Our target is D-dopachrome decarboxylase from the mussel Mytilus. The site we are looking at is mostly helical, with acidic side chains and lysines around a few nonpolar residues. Our binder is a nanobody, numbered sequentially along its chain. All the structures and binding effects you will hear about are computed, not measured.

Here is the target: MPIVQVTTSLNKGLIPTDFAKKFSAFLAETLDKPIEKITLVITCDALVCNAGDESPFMLISIISIARFNEKDNPGYTDKITTFVKEETKLPGNKVQIVYTDLQPHMAGKGK

And here is the starting nanobody, our first lead: QVQLQESGGGVVGPGGSLRLACAFSGRISVILFMAWFRQTPGEERDFVAAIGRFRDRTSYGDFVEGRFTITRDNAKNTVNLQMNFLKPEDTADYYCAASTGVGPREDYDYWGQGTQVTVSS

## Mutant 1: L32M and F33N

With L32M and F33N in place, predicted binding is far weaker than for the current lead. In the lead's CDR1, Leu32 rests on the target's Ala25 and Phe26, and Phe33 lies against its Glu29. The mutant has no reliable pose. Lost nonpolar packing is a plausible cause, but we can't separate the two mutations.

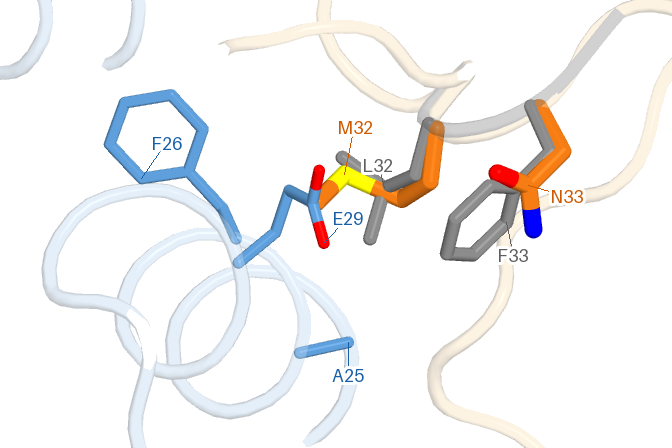
L32M and F33N laid onto the lead's pose near target Ala25, Phe26 and Glu29, with old side chains gray, new ones orange and target residues blue. Throughout, dashed lines are the polar contacts of just the one model drawn; the text follows the consensus of the predictions, so the two can differ.

## Mutant 2: S29R

Predicted binding strength for S29R seems far lower than for the current lead. Ser29, in CDR1, nestles against the target's Phe83, Glu86 and Glu87, hydrogen bonding to Glu87 and, through backbone, to Glu86. Arginine might look attractive beside two glutamates, yet no convincing complex emerges. I suspect it is too big.

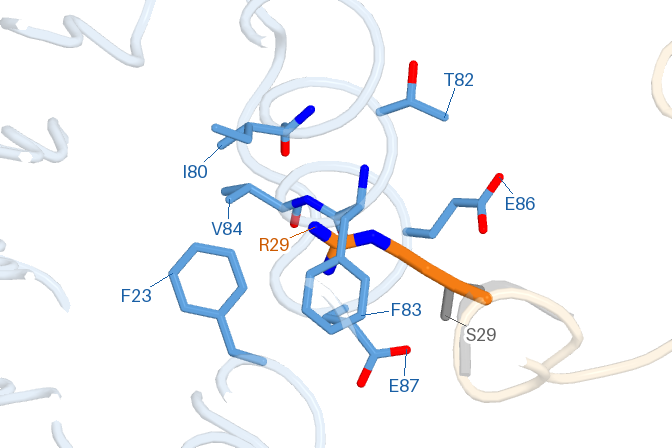
S29R laid onto the lead's pose, near target Phe83, Glu86 and Glu87.

## Mutant 3: I28L and R55N

The way I see it, I28L with R55N is a large predicted loss for binding. Ile28, in CDR1, only grazes the target's Glu86, while Arg55, in CDR2, lies along its Glu29 and Asp32 and forms a salt bridge with the aspartate. The mutant's placement is uncertain. Losing that charge is my likelier suspect, though neither mutation is tested alone.

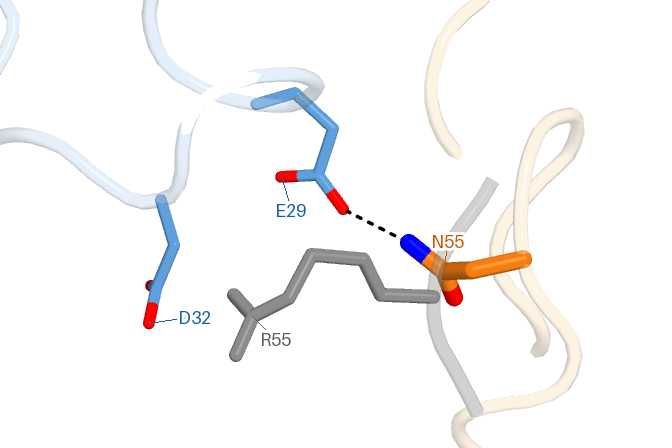
R55N beside target Glu29 and Asp32.

## Mutant 4: L32E and R55H

With L32E and R55H, modelled binding is much weaker than for the current lead, and the pose is unresolved. Glutamate would put a charge where Leu32 covers the target's nonpolar Ala25 and Phe26. Histidine, short and mostly neutral, would struggle to replace the salt bridge to target Asp32. Either could be responsible.

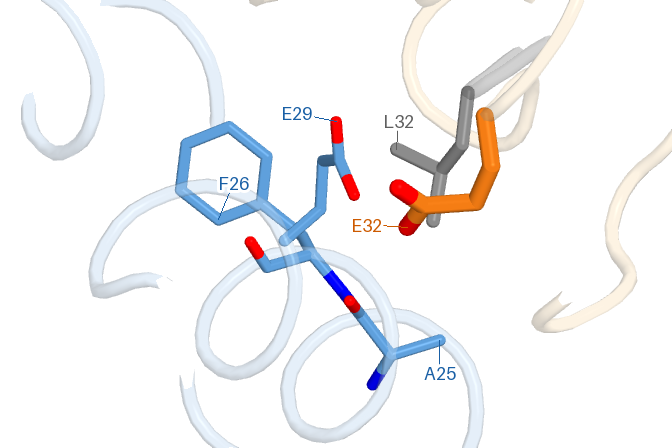
L32E laid onto the lead's pose, near target Ala25, Phe26 and Glu29.

## Mutant 5: F54T

The F54T mutant is expected to bind far less strongly than the current lead. Phe54, in CDR2, presses on the target's Phe26 and Lys79, and with threonine there is no trustworthy pose. Perhaps a hydroxyl is unwelcome against an aromatic ring and a lysine's hydrocarbon stem.

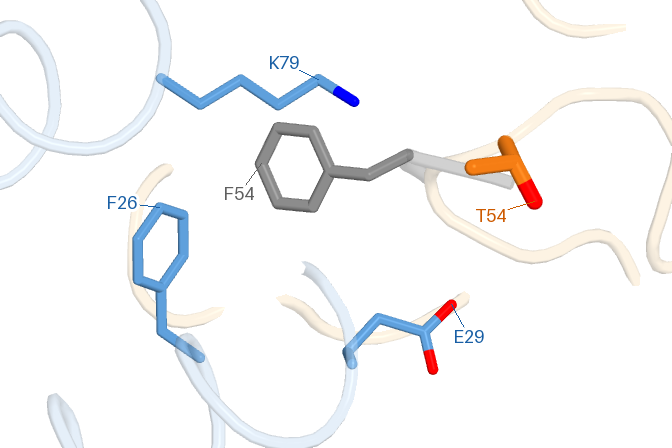
F54T laid onto the lead's pose, near target Phe26, Glu29 and Lys79.

## Mutant 6: R55Y

I read R55Y as a big loss in predicted binding. Tyrosine offers surface for packing, but no positive charge to pair with the target's Asp32, and the mutant fails to settle on the site. This single mutation suggests that the charge or reach of Arg55 matters.

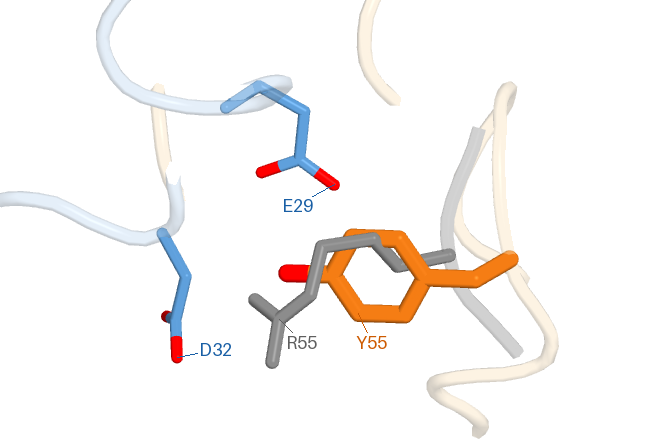
R55Y laid onto the lead's pose, near target Glu29 and Asp32.

## Mutant 7: S29E and V30Q

With S29E and V30Q in CDR1, computed binding falls far below the current lead's, without a dependable pose. Glutamate would crowd the target's Glu86 and Glu87 with like charge, and glutamine replaces the nonpolar Val30 that leans on its Lys22. Both could contribute.

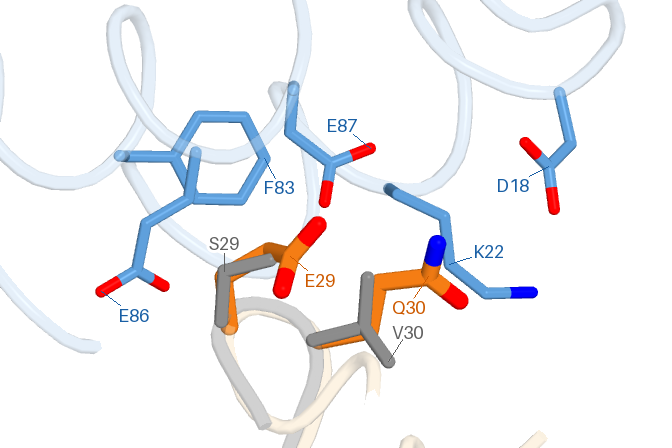
S29E and V30Q laid onto the lead's pose, near target Lys22, Glu86 and Glu87.

## Mutant 8: F54V

Predicted binding strength for F54V seems far higher than for the current lead. Like phenylalanine, valine touches the target's Phe26, but it trades packing on Lys79 for a backbone hydrogen bond to it, and also contacts target Glu29. Threonine has nearly the same shape and fared badly, so I infer that this spot favors something both compact and nonpolar. This becomes our lead.

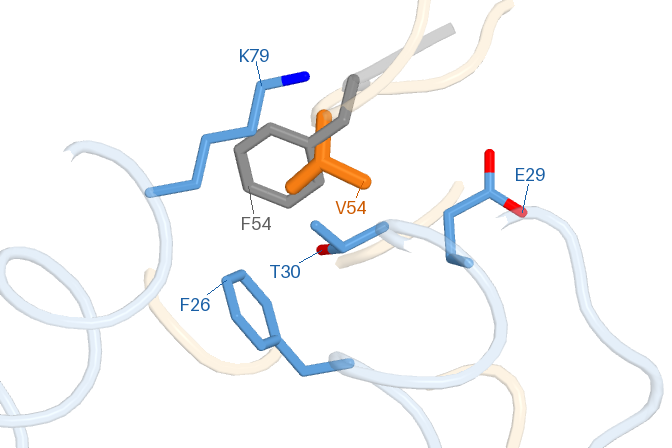
F54V among target Phe26, Glu29, Thr30 and Lys79.

## Mutant 9: T100I

To my eye, T100I is a loss for predicted binding. Thr100, in CDR3, sits against the target's Lys22, whereas isoleucine hardly reaches it. The binder's Leu32 picks up a contact with target Glu29, apparently without compensating. A small polar group may suit the lysine better, and we keep threonine.

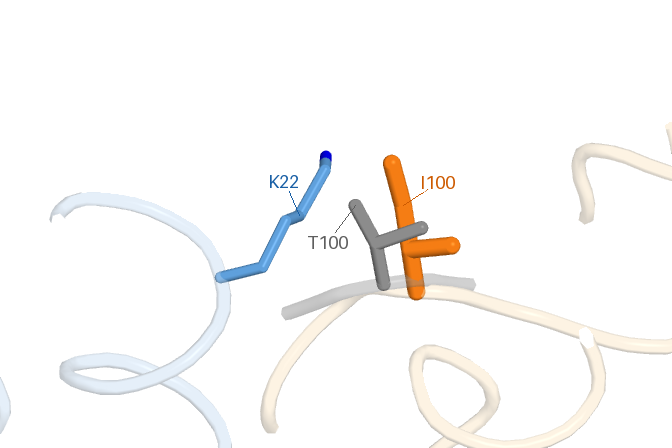
T100I beside target Lys22.

## Mutant 10: F33H and V54F

With F33H and the reversion V54F, predicted binding is far weaker than for the current lead. His33 retains little of phenylalanine's contact with the target's Glu29. Phe54 keeps the backbone hydrogen bond to target Lys79 and packs on it, but gives up Glu29. Meanwhile the binder's Thr100 switches from packing on target Lys22 to hydrogen bonding with it. We already know the predictions prefer valine at 54, so histidine's share is unclear.

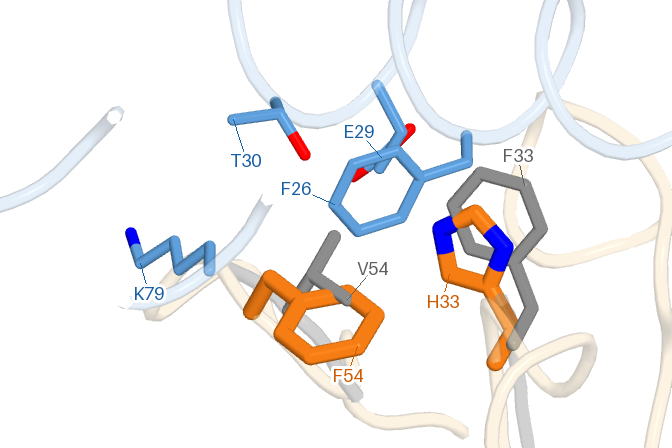
V54F and F33H near target Phe26, Glu29, Thr30 and Lys79.

## Mutant 11: V30I and D107P

Modelled binding strength for V30I with D107P comes out higher than for the current lead. Ile30 rests on the target's Lys22, as valine did, and CDR3 position 107 has no stable target contact either way. The binder's Leu32 gains target Glu29, and its Thr100 swaps packing for a hydrogen bond to Lys22. Each of those shifts also appeared in a poorer mutant, so they don't settle the cause. Isoleucine may add nonpolar surface, or proline may stiffen the loop. We carry both forward.

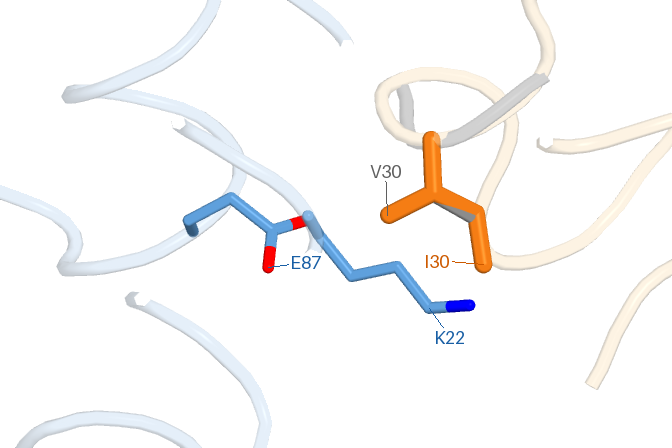
V30I near target Lys22 and Glu87.

## Mutant 12: R27G

As I see it, R27G is a heavy predicted loss. Arg27, in CDR1, forms salt bridges with the target's Asp18 and Glu87. Glycine can make neither and may loosen the loop, which could explain why no clear pose remains.

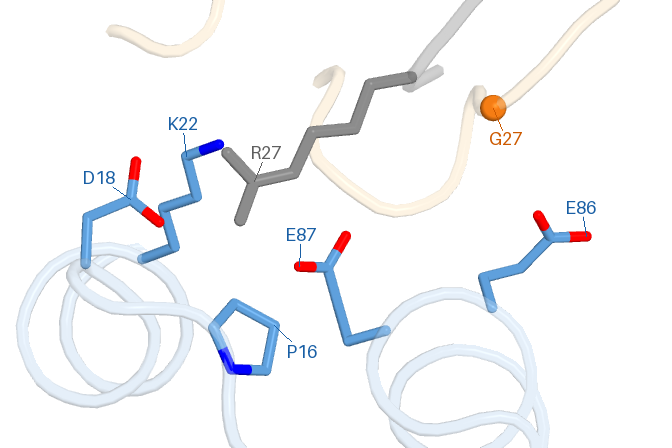
R27G near target Asp18, Lys22 and Glu87.

## Mutant 13: G52S and D56P

With G52S and D56P, expected binding is about the same as for the current lead. Neither CDR2 position had a persistent target contact. Ser52 now hydrogen bonds to the target's Glu29 and Pro56 stays uninvolved, while the binder's Leu32 loses its own contact with Glu29. Those changes may cancel, and the lead stands.

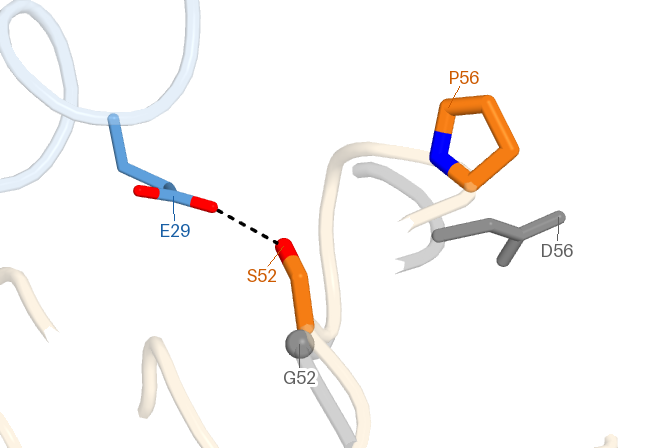
G52S and D56P near target Glu29.

## Mutant 14: V54D

Predicted binding strength for V54D seems far lower than for the current lead. Aspartate touches the target's Lys79 but loses valine's backbone hydrogen bond and its packing on Phe26 and Glu29. The binder's Arg55 also stops packing on Glu29. A nearby lysine apparently can't make up for placing charge beside a ring and a glutamate.

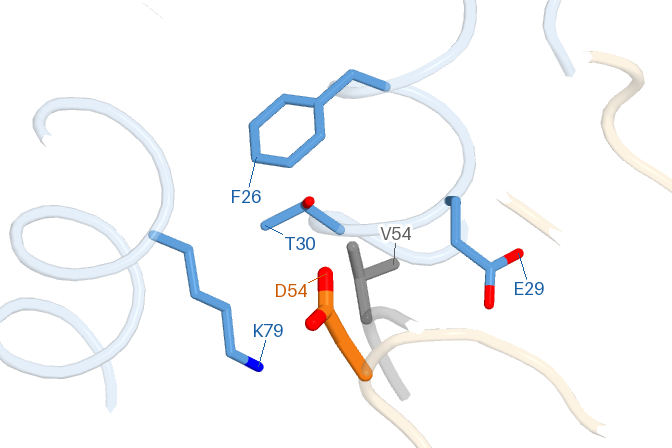
V54D among target Phe26, Glu29, Thr30 and Lys79.

## Mutant 15: R27Q and S29Q

I take R27Q with S29Q as a large loss for computed binding. Glutamine at 27 cannot form salt bridges with the target's Asp18 and Glu87, and at 29 it probably overfills serine's niche by target Phe83. No credible pose results, in line with earlier single mutations at both positions.

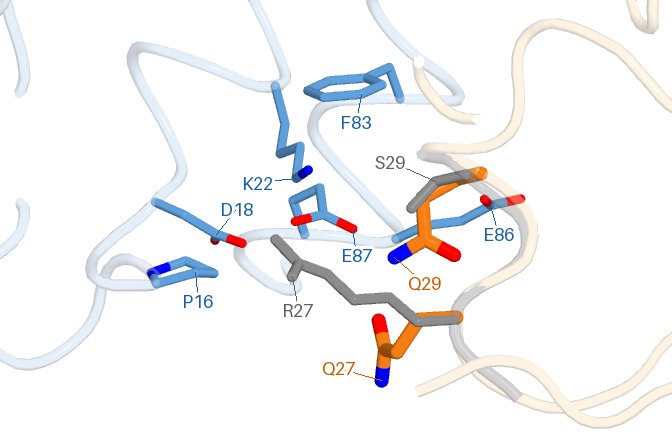
S29Q and R27Q laid onto the lead's pose, near target Asp18, Phe83 and Glu87.

## Mutant 16: S29T and L32P

With S29T and L32P, predicted binding is much weaker than for the current lead, and the docking is uncertain. Threonine keeps a hydroxyl for the target's Glu87 but adds a methyl group. Proline gives up leucine's reach across target Ala25, Phe26 and Glu29, and could distort CDR1. So we can't say whether threonine alone would fit.

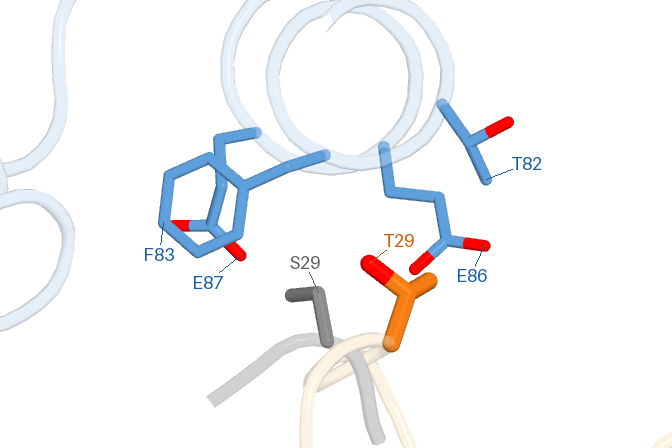
S29T laid onto the lead's pose, near target Phe83, Glu86 and Glu87.

## Mutant 17: V54T and R57S

The V54T and R57S mutant is modelled as binding far less strongly than the current lead, with no firm pose. Threonine again brings a hydroxyl toward the target's Phe26, and serine removes the salt bridge from Arg57, in CDR2, to target Glu29. Threonine already did badly alone, so the cost of R57S stays open.

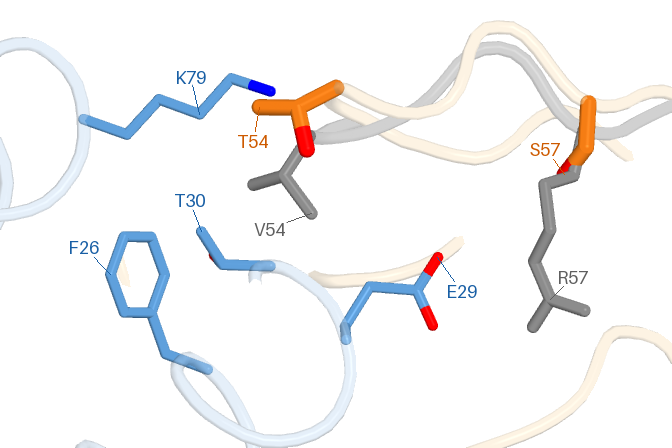
V54T and R57S laid onto the lead's pose, near target Phe26, Glu29 and Lys79.

## Mutant 18: R27L and V102L

The way I see it, R27L with V102L is a major predicted loss, and no reliable complex forms. Leucine at 27 cannot pair with the target's Asp18 and Glu87, which may be explanation enough. Val102, in CDR3, fits against target Ala25 and Ile35, where leucine might crowd, but that isn't tested separately.

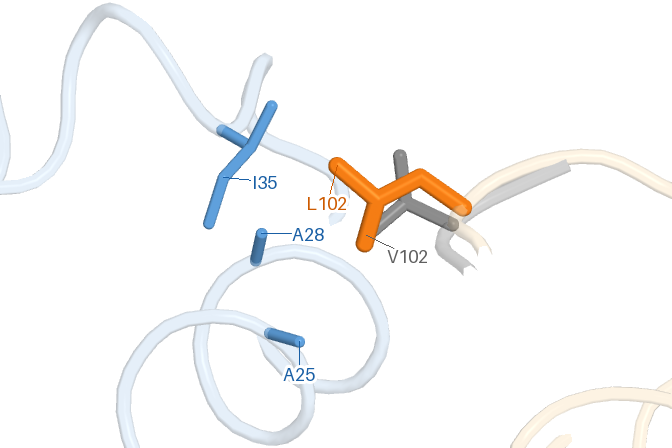
V102L laid onto the lead's pose, near target Ala25, Ala28 and Ile35.

## What this target wants

Our best design is mutant 11, carrying V30I, F54V and D107P. Its interface is modelled with confidence, and it is predicted to bind far better than the starting nanobody.

Here is its sequence: QVQLQESGGGVVGPGGSLRLACAFSGRISIILFMAWFRQTPGEERDFVAAIGRVRDRTSYGDFVEGRFTITRDNAKNTVNLQMNFLKPEDTADYYCAASTGVGPREPYDYWGQGTQVTVSS

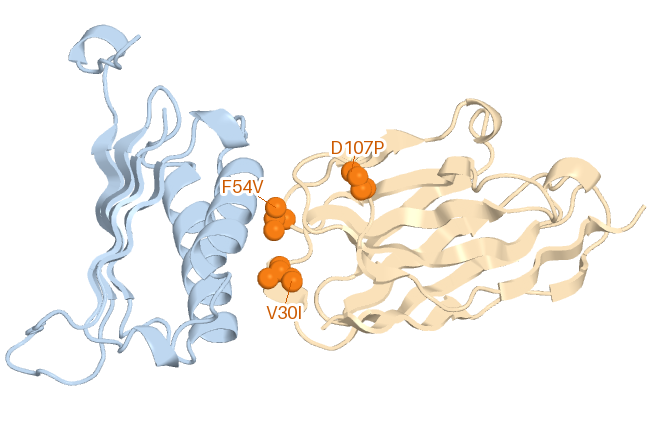
The final complex, with the target pale blue, the binder pale orange and the mutated side chains as orange spheres.

So what do the predictions favor? First, positive charge facing the target's acids: Arg27 for Asp18 and Glu87, and Arg55 for Glu29 and Asp32. Arg57 also pairs with Glu29, though its importance is less certain. Second, a small hydrogen-bonding serine at binder position 29, against target Phe83, Glu86 and Glu87. Third, a compact nonpolar side chain at 54, with valine on target Phe26 giving the clearest gain.

Around these, the favored design keeps nonpolar Leu32, Phe33 and Val102 over the target's Ala25, Phe26, Glu29 and Ile35, with Ile30 and polar Thr100 meeting its Lys22. The predictions argue against removing Arg27 or Arg55, putting a long side chain at 29, placing a polar or charged group at 54, or trading Thr100 for isoleucine.